# Designing a helical minibinder against a cupin

The target is a cupin type-2 domain-containing protein, and the sequence here may be just one domain of it. The site is made of loops. Measured binding data are not used here: every structure and every effect is a prediction.

Target sequence: MTAQTDYVLEGDNSQYASEGGRVIPVVTRAGEEDGRTGQTEGATRISGVGPQHTPATKIWYGKVSNEPGYRSLAHHHGEAETGGYVLSGRARIYFGEDYQDYIDMDEGDWVFVPPFMPHIECNLSRTEPLHWLTTRTPDNIVVNLPAVADESLPNWLDRP

Starting binder: NERREELLKEFESIEDKYLPRLAELQKEAIETGDEELMELFKKVSREFYRKSMAVAAEIIEVDR

Predicted structure:
């Protein structure tokens, strides 16, 4: 059986960090995340792993914070698949035609958002921040869509 | 994949054609309070949704 080292790729491996002639992992230290994200106003996104500041070419992974009462713009992520994990707080995502569908998530829940799917996320709390871990493959893509009035959303701000 | 690239370009073309005009129409409808303009915006927005989602579905199918 030919053992393939997990991190010696065929072809040019110069894109990866190396030390002592070996490809090595890269750590982004807490507090040194990359804030150069193309995110919309009202959400703070910082990149822990991504092509702008690590050797990654096929994955973006970051932290997202939404202020109390926050509601996103309508948007989609292009060809990117999105995975999310609620670190703390409670979230709602509106989706579907005219954003008439929604699903709620609590701390510890995971979500998958398909490519191209228009959606709106909101923080269900008017007093506490919402924190997510999110990943996108291949990269952090955001395409904004026309504005949506709060009152057109079902159960708008029906939050405690 | 050449087919996938063609579909992505088609999706982007639909967005490039519709999104700026939808933004202008919505802005005018809001600023004037014109209810007929708002209804037109909603109808065109739904047409955009259906056209773009049809192409997105093809891209997803190619990726399978």

On the target, the site comprises H76 and E79, an acidic loop from G96 to Y99, a nonpolar patch of P115, F116 and P118, and a stretch from V143 to A147. The 64-residue binder meets it with two helices. Mutated positions always belong to the binder, and each mutant is compared with the working design, the best so far.

## Contacts along both helices

The first mutant has Q to E at position 26, R to N at 46 and I to Q at 59. Q26 hydrogen-bonds to the backbone of target A147, R46 forms a salt bridge with target D98, and I59 lies against target F116. The predicted effect is strongly negative. No reliable binding mode emerges, perhaps because an amide donor, a charge pair and a nonpolar contact are disturbed together.

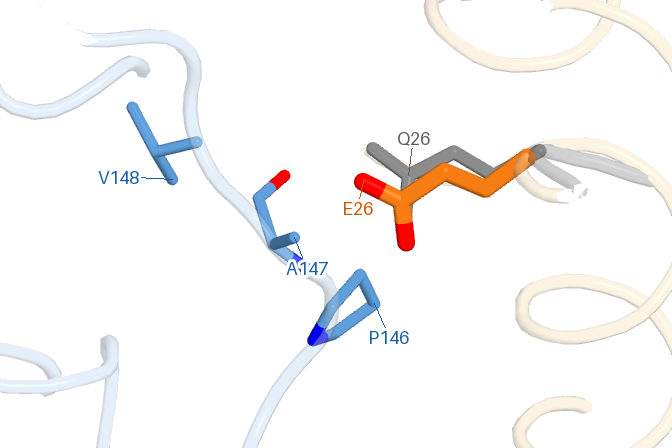
Q to E at 26, overlaid on the earlier pose near target P146, A147 and V148, with the old side chain gray, the new orange and the target blue. Throughout, dashed lines are the polar contacts of just the one model drawn; the text goes by what most predictions agree on, which may be fewer bonds.

Next come R to T at position 4, L to F at 19 and F to L at 48. R4 pairs with target E79, L19 touches target L145 and P146, and F48 also meets L145. Binding is predicted to be greatly impaired, and the binder's placement is uncertain. Threonine cannot keep the salt bridge, and the other mutations may spoil the fit around L145.

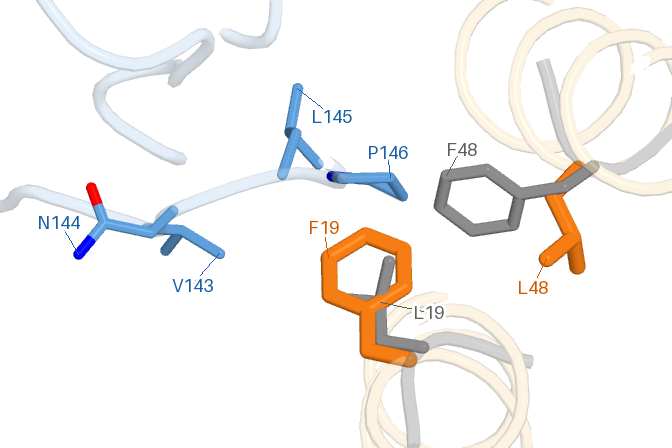
L to F at 19 and F to L at 48, overlaid on the earlier pose beside target V143 to P146.

Consider E to R at position 15, E to K at 35 and R to N at 50. E15 hydrogen-bonds to target H76, E35 has no persistent contact, and R50 pairs with target E97. The predicted effect is negative. Without a dependable pose, we can only infer that both polar pairings suffer.

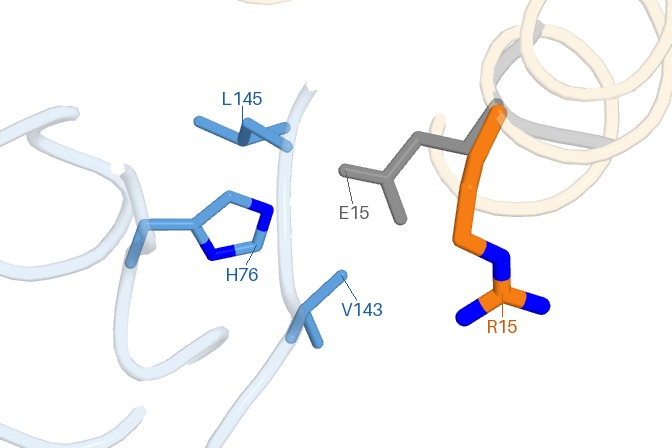
E to R at 15, overlaid on the earlier pose near target H76, V143 and L145.

Another mutant combines L to I at position 8, L to V at 19 and A to P at 56. L8 and A56 touch target F116, and L19 touches target L145 and P146. These mutations are predicted to impair binding severely. The complex is poorly defined, plausibly because proline disrupts helices and beta-branched residues suit them less than leucine.

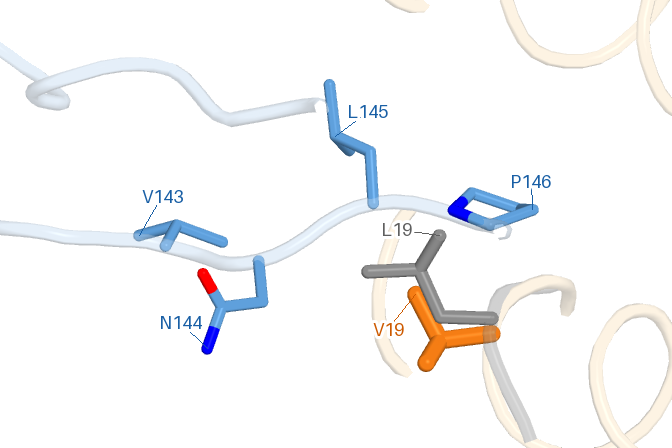
L to V at 19, overlaid on the earlier pose beside target V143 to P146.

Now take L to R at position 19, Q to N at 26 and R to N at 50, whose target partners are L145 and P146, A147, and E97, respectively. The predicted effect is large and negative. No clear pose results. Arginine brings charge to a nonpolar contact, and the asparagines may be too short to reach.

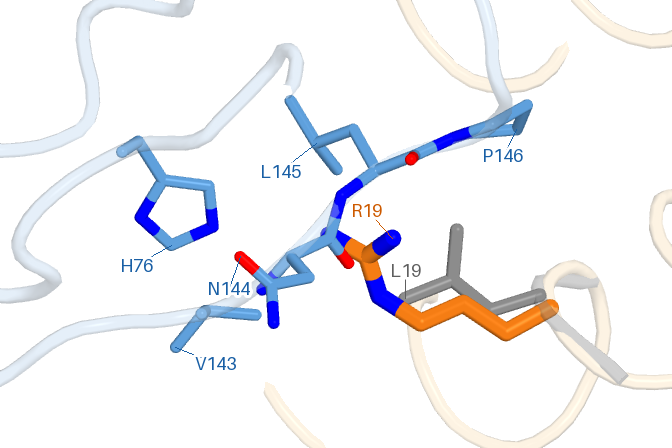
L to R at 19, overlaid on the earlier pose near target H76 and V143 to P146.

K to A at position 9 and I to L at 14, neither a regular contact, accompany E to V at 15, the partner of target H76. Predicted binding is much impaired. The placement is unreliable, and valine's inability to hydrogen-bond with histidine is a likely cause.

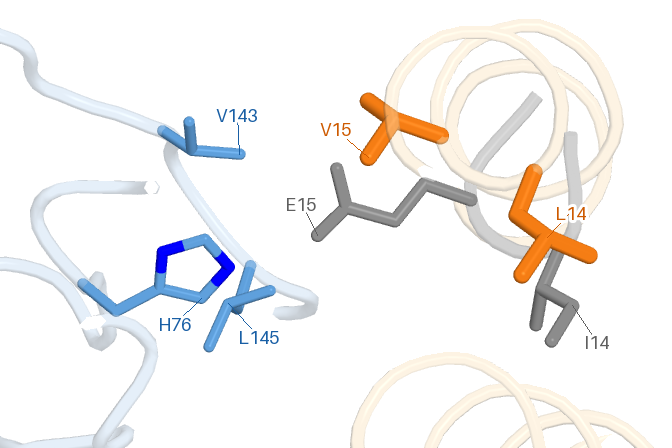
E to V at 15 and I to L at 14, near target H76, V143 and L145.

## The surface around target E97 and P146

The next mutant has E to K at position 2, I to L at 14 and S to Y at 45. None of the old residues consistently touches the target. The predicted effect is positive, and this becomes the working design. Y45 rests on target P146, while K2 and L14 make no lasting contact. Binder R46 gains packing and a salt bridge with target E97, and binder F48 largely leaves target L145. Aromatic rings pack well against proline, so tyrosine may fill a gap, although its contribution is not isolated.

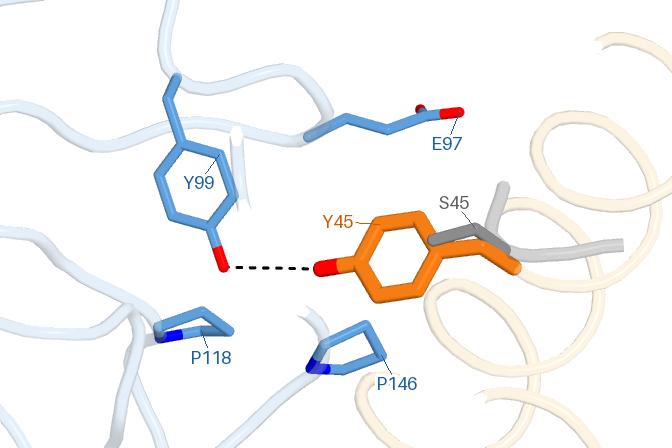
S to Y at 45, with target E97, Y99, P118 and P146.

Y to I at position 45 is paired with A to V at 56, residues that touch target P146 and F116, respectively. The pair is predicted to impair binding sharply. The pose is unresolved. Isoleucine may lack the ring's reach, or valine may crowd F116.

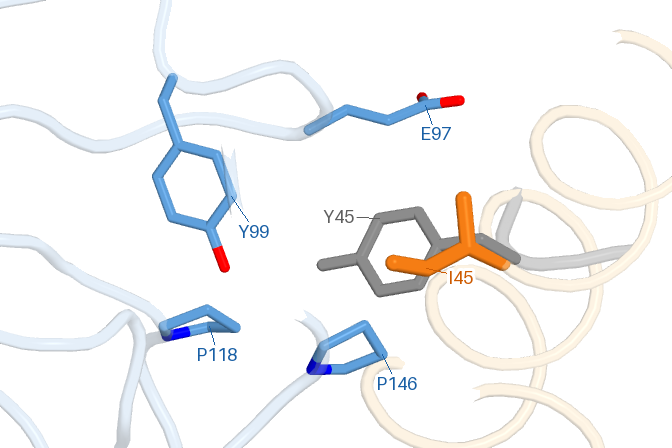
Y to I at 45, overlaid on the earlier pose near target E97, Y99, P118 and P146.

Then come L to M at position 8, L to G at 19 and R to K at 50. On the target, L8 currently touches E79 and F116, L19 touches L145 and P146, and R50 pairs with E97. The predicted effect is heavily negative, with no trustworthy pose. Glycine removes a packing side chain and probably loosens the helix.

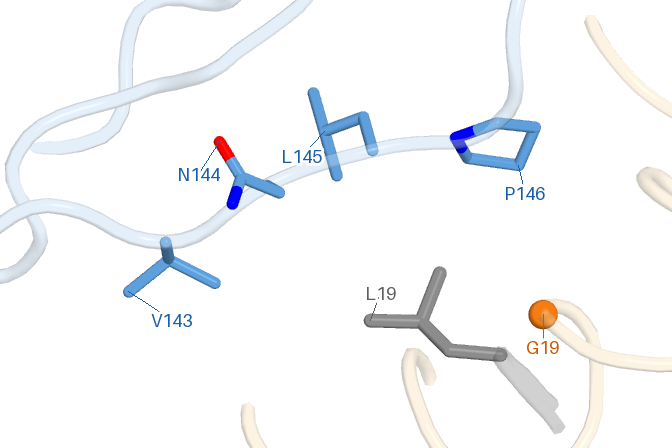
L to G at 19, beside target V143 to P146.

Take E to D at position 15, Y to M at 49 and R to Q at 50. E15 bonds to target H76, Y49 lies against target E97 and P118, and R50 pairs with E97. A large impairment of binding is predicted. The binder finds no definite position, perhaps because aspartate is shorter and the residues facing E97 lose both ring and charge.

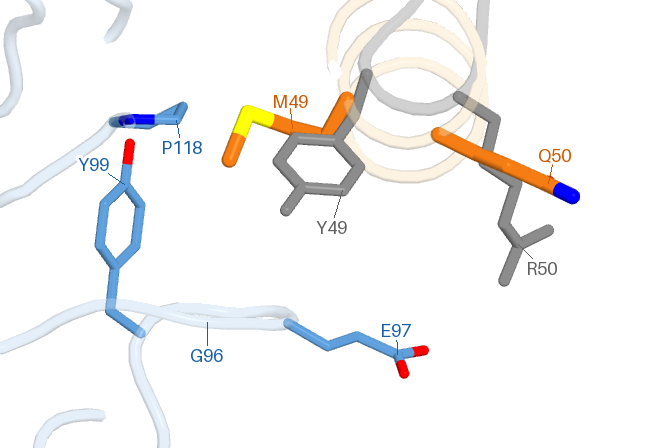
Y to M at 49 and R to Q at 50, near target G96, E97, Y99 and P118.

## The nonpolar patches and their neighbours

This mutant carries F to Y at position 11 and I to L at 59. Both old residues contact target F116, and F11 also meets target H76. The predicted effect is strongly negative, and the arrangement is uncertain. Both mutations are conservative, so this patch may have little room for an added hydroxyl or altered branching.

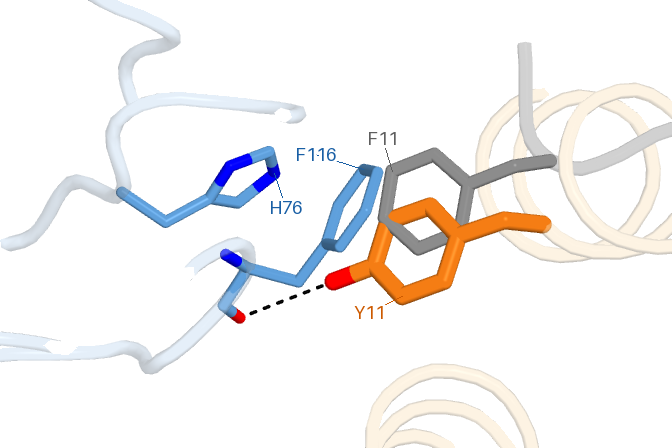
F to Y at 11, with target H76 and F116.

L to M at position 19 comes with F to Y at 48. L19 touches target L145 and P146, while F48 only grazes L145. The mutant is predicted to impair binding. M19 keeps both partners and Y48 has no regular contact, while binder R46 and Y49 gain packing on target D98 and G96, respectively. These contacts do not explain the decline.

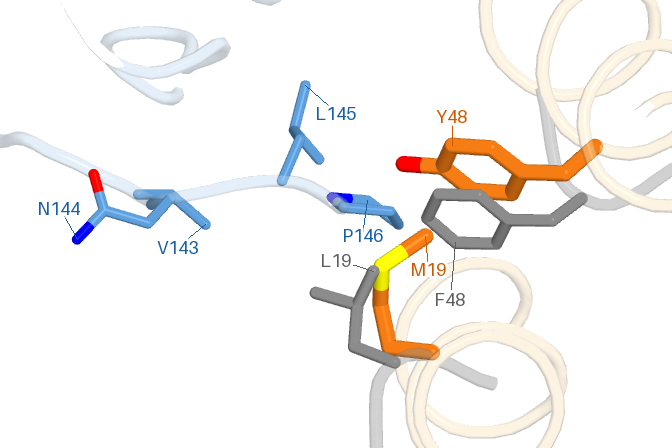
L to M at 19 and F to Y at 48, beside target V143 to P146.

Next are Q to L at position 26, R to K at 46 and Y to S at 49. On the target, Q26 bonds to the A147 backbone, R46 pairs with E97 and D98, and Y49 touches E97 and P118. The predicted effect is very negative, leaving no credible pose. Leucine cannot make the hydrogen bond, lysine may bridge two acids less well, and serine offers little packing surface.

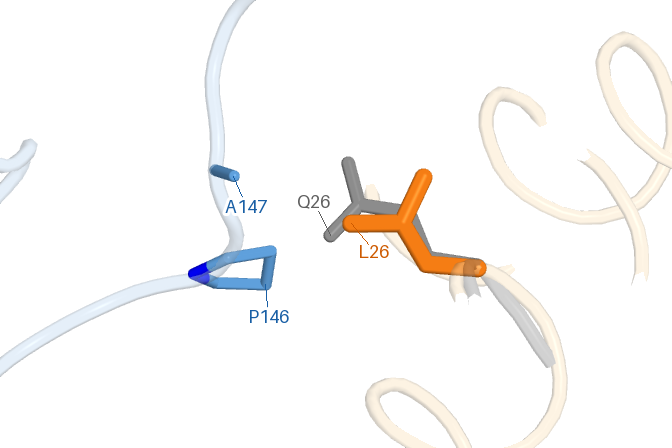
Q to L at 26, overlaid on the earlier pose near target P146 and A147.

Consider L to W at position 19, L to I at 22 and R to K at 50. Both leucines meet target P146, L19 also meets L145, and R50 pairs with target E97. Predicted binding is badly impaired. The pose is doubtful; tryptophan may be too bulky, though the other mutations could contribute.

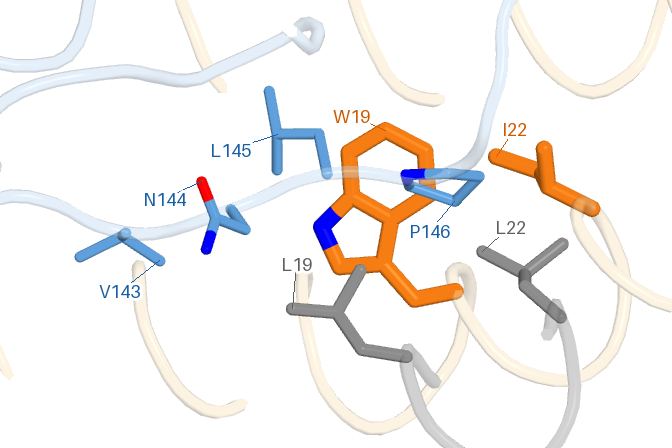
L to W at 19 and L to I at 22, beside target V143 to P146.

## The binder surface outside the contacts

K to E at position 17 joins D to S at 34, in the binder's loop. Neither old residue holds a target contact. These mutations are predicted to improve binding, and both enter the working design. The new residues make no steady contact either. Binder L19 loses target L145, and binder R46 loses its packing on target E97 and its salt bridge with D98. The contacts leave the gain unexplained.

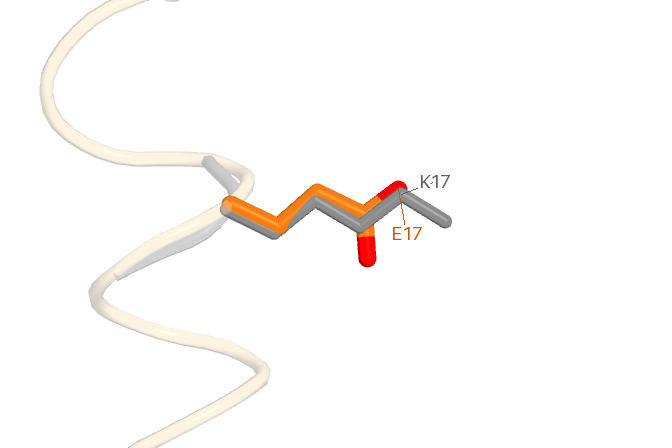
K to E at 17, with no target residue near enough to draw.

Now come I to E at position 30, E to A at 39 and K to E at 42, all without persistent target contacts. The predicted effect is positive, so all three are carried forward. The new side chains also stay clear, but binder R46 regains its salt bridge with target D98. An indirect effect on helix stability or positioning is possible.

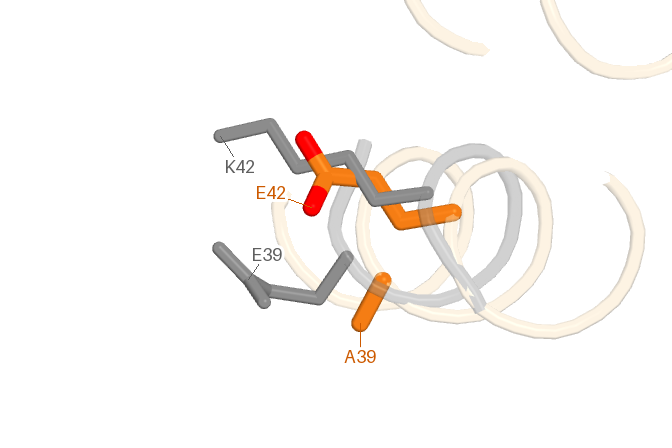
K to E at 42 and E to A at 39, with no target residue near enough to draw.

Another mutant has K to A at position 9, S to T at 52 and V to L at 62, none regularly touching the target. The predicted effect is about neutral, and the working design stays. The new residues make no lasting contact, although binder F48 returns to target L145. Mutations at 9 and 14 have now both appeared in tolerated combinations, which points to V15 in the earlier mutant containing all three.

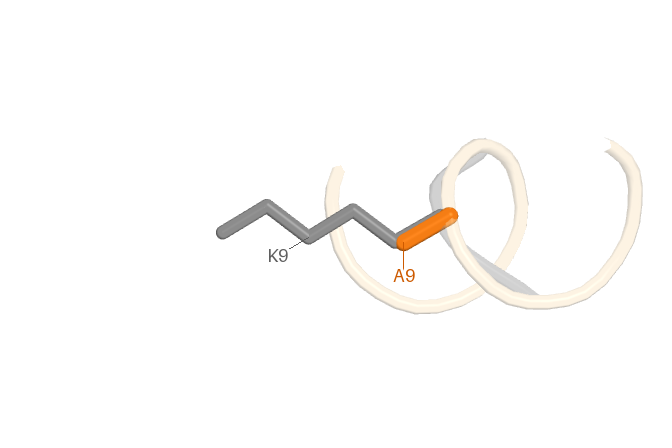
K to A at 9, with no target residue near enough to draw.

## What this target wants

The best design carries K2, L14, E17, E30, S34, A39, E42 and Y45. It is predicted to bind far better than the start, and its interface is modelled with confidence.

Final binder: NKRREELLKEFESLEDEYLPRLAELQKEAEETGSEELMALFEKVYREFYRKSMAVAAEIIEVDR

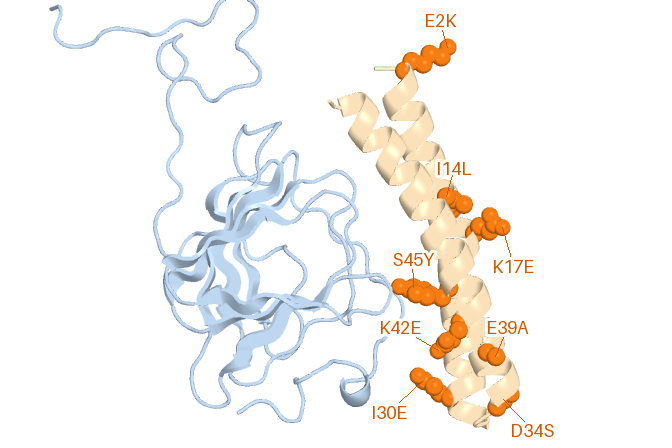
The whole final complex, with the target pale blue, the binder pale orange and side chains that differ from the start as orange spheres.

The predictions favor closely fitting nonpolar side chains on the target's rings: F11, A56 and I59 against F116, M53 against P118, and L22 and F41 against P146. Binder L8 now lies against target E79.

They also favor long polar side chains with matched partners: R4 with target E79, E15 with H76, Q26 with the A147 backbone, and R46 with E97 and D98. Tyrosines suit the acidic loop, where Y49 touches target E97 and Y45, in the final model, hydrogen-bonds to its backbone.

The predictions argue against shortening these polar side chains, placing proline or glycine in the helices, and reshaping the packing residues, even conservatively. Binder L19 and R50 are not steady contacts in the final model, yet every mutant replacing either fares worse. Because mutations always come in groups, these preferences remain inferences. All the predicted gains come from mutants that leave the contacting residues unchanged and alter positions with no previous steady contact.